Student: The target is thiamine biosynthesis protein ThiS from Aeromicrobium: MTAGHISIVLDGTPTKVPAGSTLRETIARHIDRELDASSAPIDGGRLGVAVAVDGMVVPRGDWHDHLMVDGAAVDVVTATQGG

The starting nanobody, numbered sequentially rather than by an antibody scheme, is: QVKLEESGGGLVQAGRSLRLSCAASEHLDSFQAMGWFRQAPGKERESVAVINSEIGATSYADSVKGRFTISRDNAKKTLYLQMNSLKPEDTAVYYCAARSFGSDEYDSWGQGTQVTVSS

The two are predicted to dock like this:
């Protein structure tokens, strides 16, 4: 299970992900949503989150080619208030 | 079953270079990612260099940045690791591995090739 993984800190929790994972796939797994190539939810709903890596916001359009690096701090912030 | 076979390991003096090859039984674009991993005696296997097939981007362990280069030859179905300025701490068994699309782990591994760097 852990062979080929790196360690990141996801919302403050040490988390193992496959080496070479993109931010898109990491976020998709974390929020339990399927995302398309543009990092939009396949189910058509709102995504509702913003993401920072090492304290810097990563725009959703860049998630698909942002590789996870060992030791990265990833923070997922709810961007939407429920009505 | 995907087959991966490493070659190019050996005994070399510190400061010298080696190039590792990994022959795959399938086209390299059939994998979500491929990479080189290594395991020194008494240590856990660690990521050395990875290439993500969707975007062609590479990632390296800090300990090898600037010295090692991962590359591919799709026509030969071969992944390479060029290792320059080798150090005794690079001594390990080096593994080639591939990650299937949709998998959350590296699910194909070679048998490994020994690299030993003497001072």
């Amino acid at each position: 299970m852990t062979a080929g993984h790196i360690s990141i800190v996801l919302d403050g929790t040490p988390t193992k992900v496959p080496a070479g994972s993109t931010l898109r796939e990491t976020i998709a797994r974390h929020i339990d949503r399927e995302l398309d190539a543009s990092s939009a939810p396949i189910d058509g709903g709102r995504l509702g989150v913003a993401v920072a890596v090492d304290g810097m916001v990563v725009p959703r359009g860049d998630w698909h080619d942002h590789l996870m690096v060992d030791g990265a701090a990833v923070d997922v912030v709810t961007a939407t208030q429920g009505g | 079953q995907v087959k991966l076979e490493e070659s190019g390991g050996g005994l070399v003096q510190a400061g010298r270079s080696l190039r590792l090859s990994c022959a795959a039984s399938e086209h390299l674009d059939s994998f979500q990612a491929m990479g080189w991993f290594r395991q020194a005696p008494g240590k856990e296997r660690e990521s050395v260099a990875v290439i993500n097939s969707e975007i062609g981007a590479t990632s390296y362990a800090d300990s090898v940045k600037g010295r090692f280069t991962i590359s591919r030859d799709n026509a030969k179905k071969t992944l390479y690791l060029q290792m320059n300025s080798l150090k005794p701490e690079d001594t390990a068994v080096y593994y080639c591995a591939a990650r299937s699309f949709g998998s959350d782990e590296y699910d194909s591994w070679g048998q490994g090739t020994q690299v030993t760097v003497s001072s």

Tutor: Every structure and outcome here is predicted, and none rests on a measurement.

Student: Does D104F improve, impair or maintain binding?

Tutor: It is predicted to improve it. In the binder's CDR3, Asp104 offers only a backbone hydrogen bond to target His5. Phe104 keeps that and lies against target His5, Pro18 and Arg29, so the ring probably covers surface that aspartate leaves unused. Binder Glu105 also gains a hydrogen bond to target His5, and binder Arg99 no longer sits near the like charge of target Arg29. This design becomes the reference.

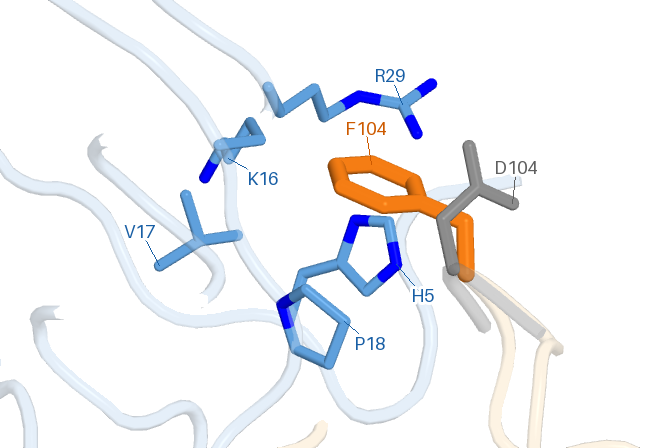
D104F near target His5, Pro18 and Arg29, with the old side chain gray, the new one orange and target residues blue. Dashes in these pictures mark polar contacts in a single prediction; a bond that most other predictions lack is treated as absent in the text.

Student: Is the binder improved by F104W?

Tutor: It appears not; predicted binding is about the same. Tryptophan retains the backbone bond and the contacts with target Pro18 and Arg29, but trades packing against target His5 for Val17 and Glu25. The larger ring seems to bring no net benefit, so Phe104 stays.

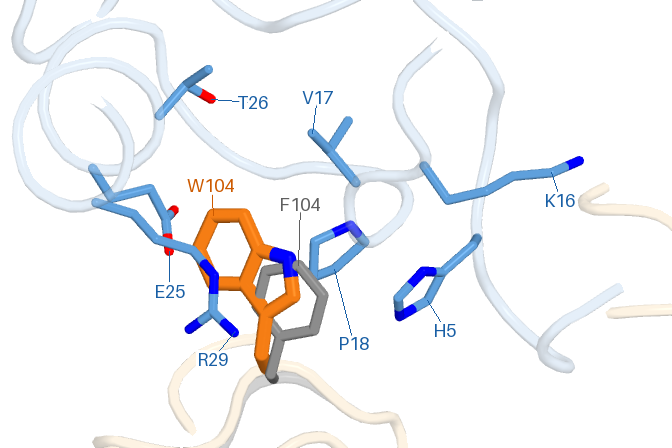
F104W among target His5, Val17, Pro18, Glu25 and Arg29.

Student: What is expected of S53L+F104K relative to the reference?

Tutor: Binding is likely impaired. Binder position 53, in CDR2, makes no lasting target contact before or after. Lys104 touches only target Arg29, a fellow positive charge, giving up His5 and Pro18. Binder Val50, Ile55 and Glu105 lose contacts too. Removing the ring is the plausible cause, though this step doesn't separate the changes. The pair is dropped.

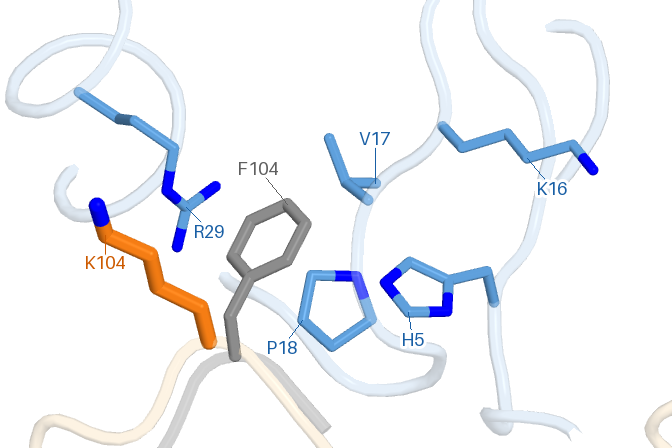
F104K beside target His5, Pro18 and Arg29.

Student: Is binding better after S59F, or not?

Tutor: No, it is predicted to be far worse. Binder Ser59, in CDR2, only grazes target Leu67, Met68 and Val69. With phenylalanine, no reliable bound arrangement emerges. There may be too little room for a ring, and Ser59 stays.

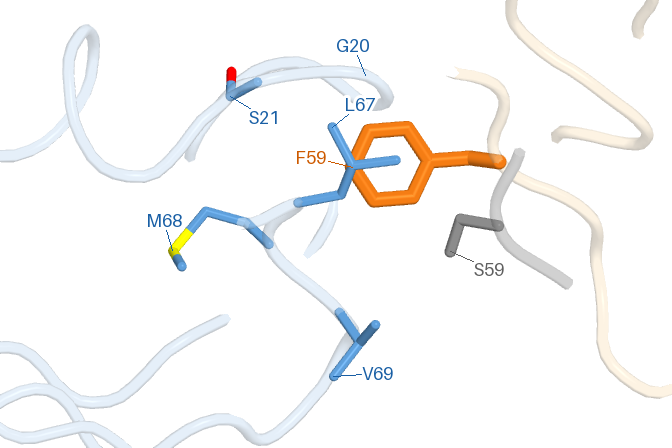
S59F with target Leu67, Met68 and Val69.

Student: With Q32E, is binding tightened or loosened?

Tutor: Greatly loosened, by the look of the prediction. Binder Gln32, in CDR1, hydrogen-bonds to target Glu25, whereas the glutamate variant cannot be placed with confidence. Swapping a neutral amide for a carboxylate removes a hydrogen-bond donor and probably sets two negative charges against each other. The reference keeps Gln32.

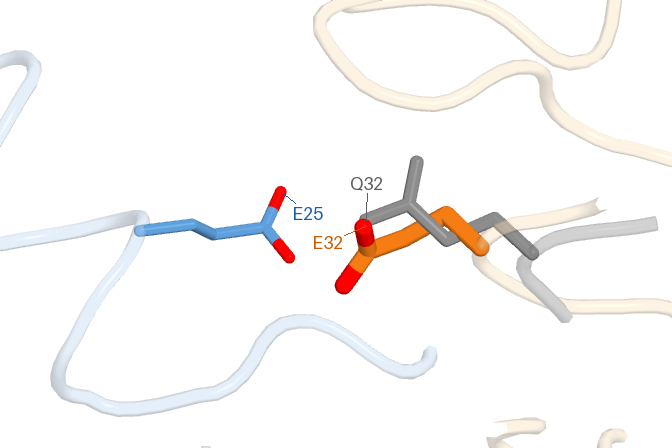
Q32E next to target Glu25.

Student: Does Y106H leave binding unchanged?

Tutor: No, computed binding falls sharply. Binder Tyr106, in CDR3, rests against target Gly4 and Ala19 and hydrogen-bonds to the latter's backbone. Histidine yields no trustworthy complex to inspect. Such small target residues leave the main chain accessible, and tyrosine's longer reach may be needed to both cover and bond to it. Tyr106 stays.

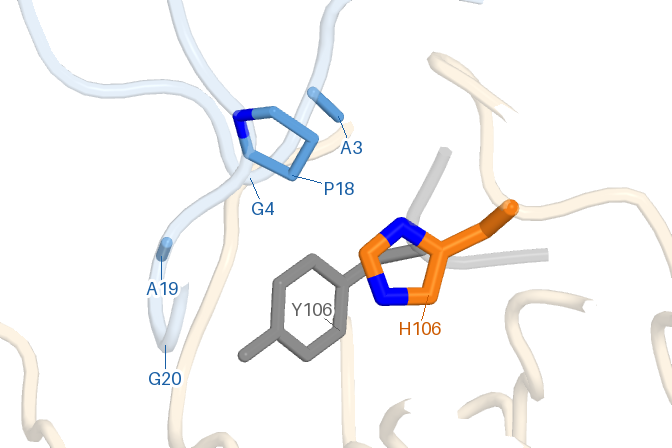
Y106H alongside target Gly4, Pro18 and Ala19.

Student: Would you estimate that A57Y+F104Y improves, impairs or maintains binding?

Tutor: It is expected to impair it severely. In the reference, binder Ala57 in CDR2 touches target Leu67, while binder Phe104 covers target His5, Pro18 and Arg29. The variant's placement is too uncertain to give new contacts. Either the bulk at 57 or the added hydroxyl at 104 could be responsible, and neither is kept.

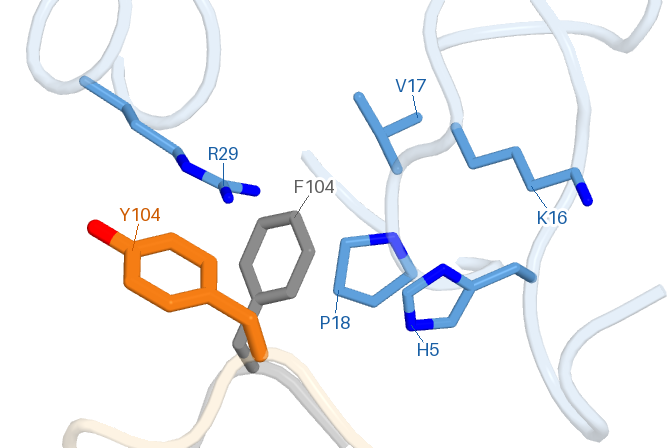
F104Y near target His5, Pro18 and Arg29.

Student: Does V50L make this a better binder?

Tutor: It appears not; modelled binding worsens. Binder Val50, in CDR2, sits against target Ala19 and Gly20, but leucine touches only Ala19. Binder Asn52 loses its hydrogen bond to the target's Gly20 backbone, binder Phe37 leaves target Ala19, and binder Glu105 loses its bond to target His5. New contacts with target Ala3 and Val17 don't compensate. The longer side chain may nudge this close-fitting loop away, so Val50 remains.

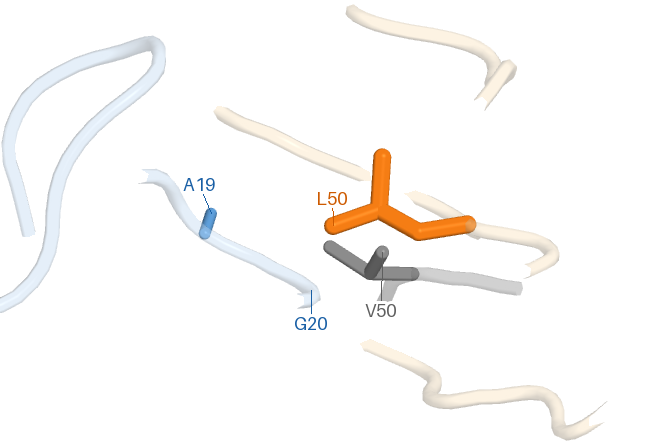
V50L by target Ala19 and Gly20.

Student: How is A57K expected to compare with the reference?

Tutor: Predicted binding is improved. Binder Ala57 reaches only target Leu67. Lysine keeps that contact and extends to target Asp65, packing against it, forming a salt bridge and hydrogen-bonding to its backbone. A flexible hydrocarbon stem with a positive tip seems well matched to a leucine beside an acid. Binder Ile55 also shifts from target His64 to Leu67. This is the new reference.

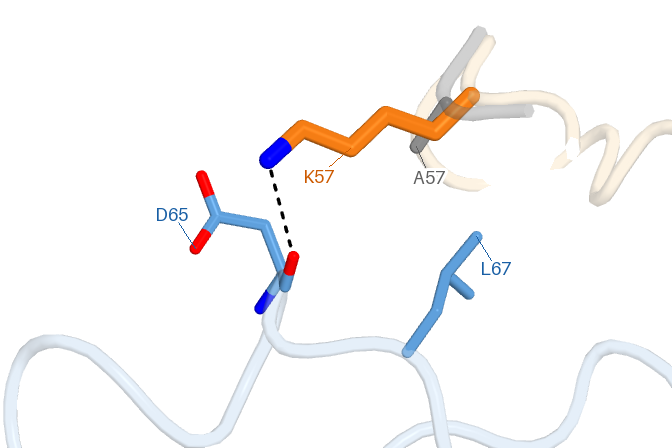
A57K with target Asp65 and Leu67.

Student: After S53L+S59T, is binding better or not?

Tutor: Better, yes, in the prediction. Binder Ser59 merely brushes target Leu67, whereas Thr59 settles against it. An extra methyl group may fill a gap too small for the phenylalanine tried earlier. Binder Leu53, like the serine it replaces, has no consistent target contact. That points toward Thr59, but neither change is tested alone. Both join the reference.

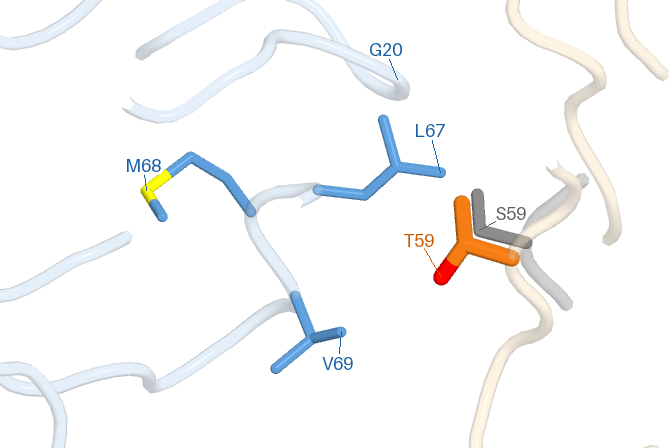
S59T near target Leu67, Met68 and Val69.

Student: Does F104M+Y106H tighten or loosen binding?

Tutor: It loosens it greatly, as modelled. Binder Met104 keeps the backbone bond to target His5 and touches target Pro18 and Arg29, but stops packing against His5. Binder His106 still meets target Gly4 and Ala19, though its hydrogen bond moves from the backbone of Ala19 to that of Gly4. Y106H alone is very damaging in the earlier step, so it may suffice here; methionine's share is unknown. Both are discarded.

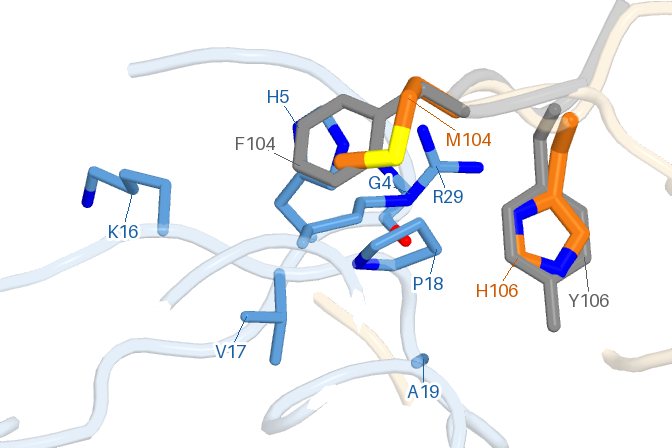
F104M+Y106H among target Gly4, His5, Pro18, Ala19 and Arg29.

Student: Is binding unchanged by R99N?

Tutor: No, predicted binding drops steeply. Binder Arg99, in CDR3, leans on target Pro18 and forms a salt bridge with target Glu25. Asparagine preserves the proline contact, but it is short and neutral, and the lost bridge probably explains much of the drop. Packing elsewhere shifts too, with gains for binder Gln32 and Arg45 and losses for binder Phe37, Glu44 and Asn52. Arg99 stays.

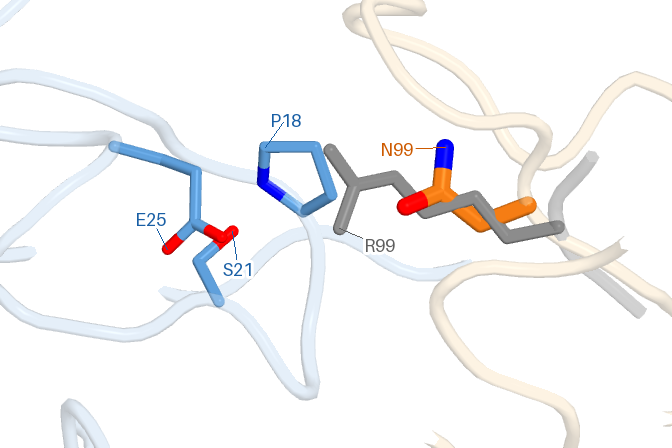
R99N beside target Pro18, Ser21 and Glu25.

Student: Should Q32Y+I55H improve, impair or maintain binding?

Tutor: It is predicted to impair it heavily. Binder Tyr32 still hydrogen-bonds to target Glu25 and adds packing there. In CDR2, binder His55 stays against target Asp65 and bonds to the target's His64 backbone, but abandons isoleucine's contact with target Leu67. Binder Asn52 loses hold of target Gly20 and Leu67, and binder Glu44 leaves target Met1. These losses may outweigh the gains, though the blame can't be divided between the changes. The reference stands.

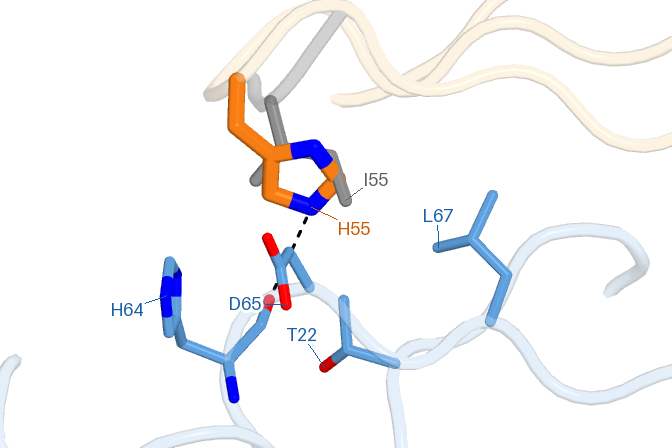
I55H with target His64, Asp65 and Leu67.

Student: Is the design improved by V50I+Y106N?

Tutor: Apparently not; computed binding is much worse. Binder Val50 and Tyr106 both meet target Ala19 in the reference, and replacing them leaves no dependable model of the complex. Losing the tyrosine ring is a reasonable suspect, but earlier steps show both positions to be sensitive. Neither change is adopted.

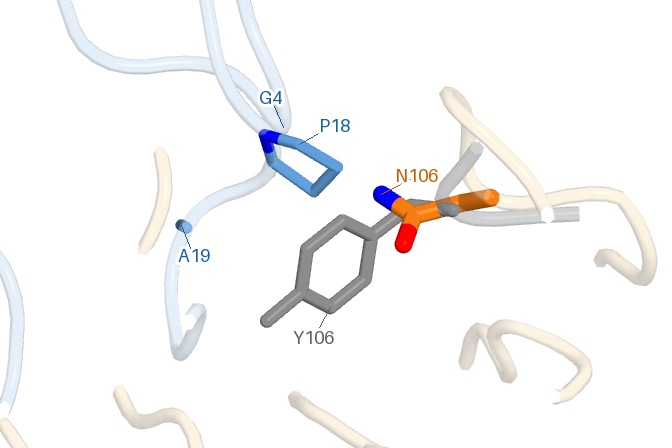
Y106N near target Gly4, Pro18 and Ala19.

Student: What is the expected outcome of T58S against the reference?

Tutor: Likely comparable. Binder residue 58, in CDR2, only skims target Leu67 as either threonine or serine, so its methyl group seems to matter little. Binder Phe104 picks up target Val17, while binder Glu44 loses target Met1. The reference retains Thr58.

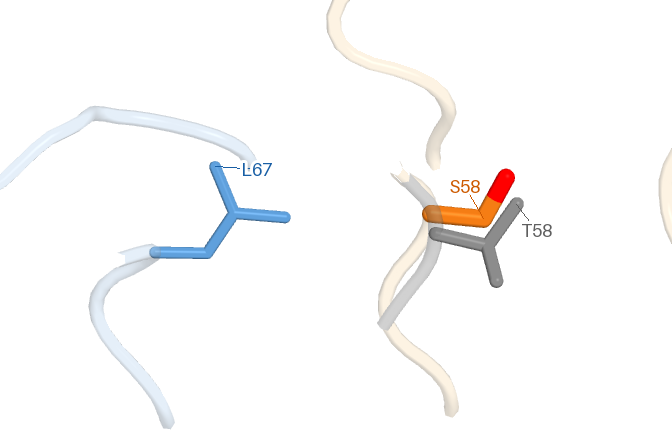
T58S next to target Leu67.

Student: Is binding better with R99S+F104L, or not?

Tutor: No, the prediction is far worse. Binder Ser99 loses the salt bridge to target Glu25 and hardly reaches target Pro18. Binder Leu104 keeps its backbone bond but packs only against target Arg29, and binder Glu105 loses its bond to target His5. The result fits a need for arginine's charge and for cover over the proline, without isolating either change. Both are left out.

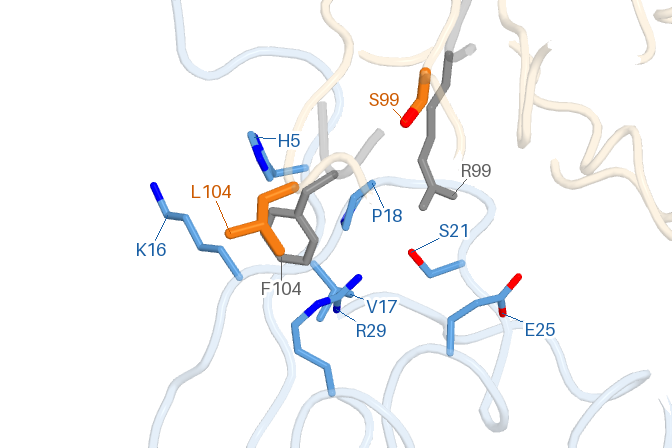
R99S+F104L among target His5, Pro18, Glu25 and Arg29.

Student: Which design comes out best overall?

Tutor: The one carrying S53L+A57K+S59T+D104F. It has a confidently modelled interface and is predicted to bind far better than the start: QVKLEESGGGLVQAGRSLRLSCAASEHLDSFQAMGWFRQAPGKERESVAVINLEIGKTTYADSVKGRFTISRDNAKKTLYLQMNSLKPEDTAVYYCAARSFGSFEYDSWGQGTQVTVSS

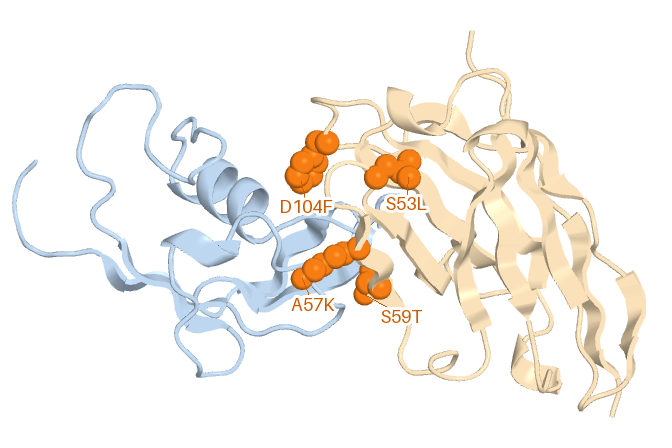
The whole final complex, with the target pale blue, the binder pale orange and side chains that differ from the start as orange spheres.

Student: So what does this target want from a binder?

Tutor: In CDR3, the predictions favor phenylalanine at 104, or about equally tryptophan, over target Pro18 and Arg29, and tyrosine at 106 against target Gly4 and Ala19. Target Glu25 is best served by the positive charge of binder Arg99 and the neutral amide of binder Gln32.

In CDR2, they favor lysine at 57 for target Asp65, with binder Ile55 and a modest side chain such as Thr59 around target Leu67. The target's Ala19 and Gly20 loop suits the binder's compact Val50 and hydrogen-bonding Asn52. Binder Glu105 and framework residues Phe37, Glu44 and Trp109 also make contact, but no step varies them.

The predictions argue against an acid at binder position 32, leucine at 50, a large ring at 59, short neutral residues at 99 and smaller replacements for Tyr106. Designs without a ring at 104 also fare worse, though most carry a second change.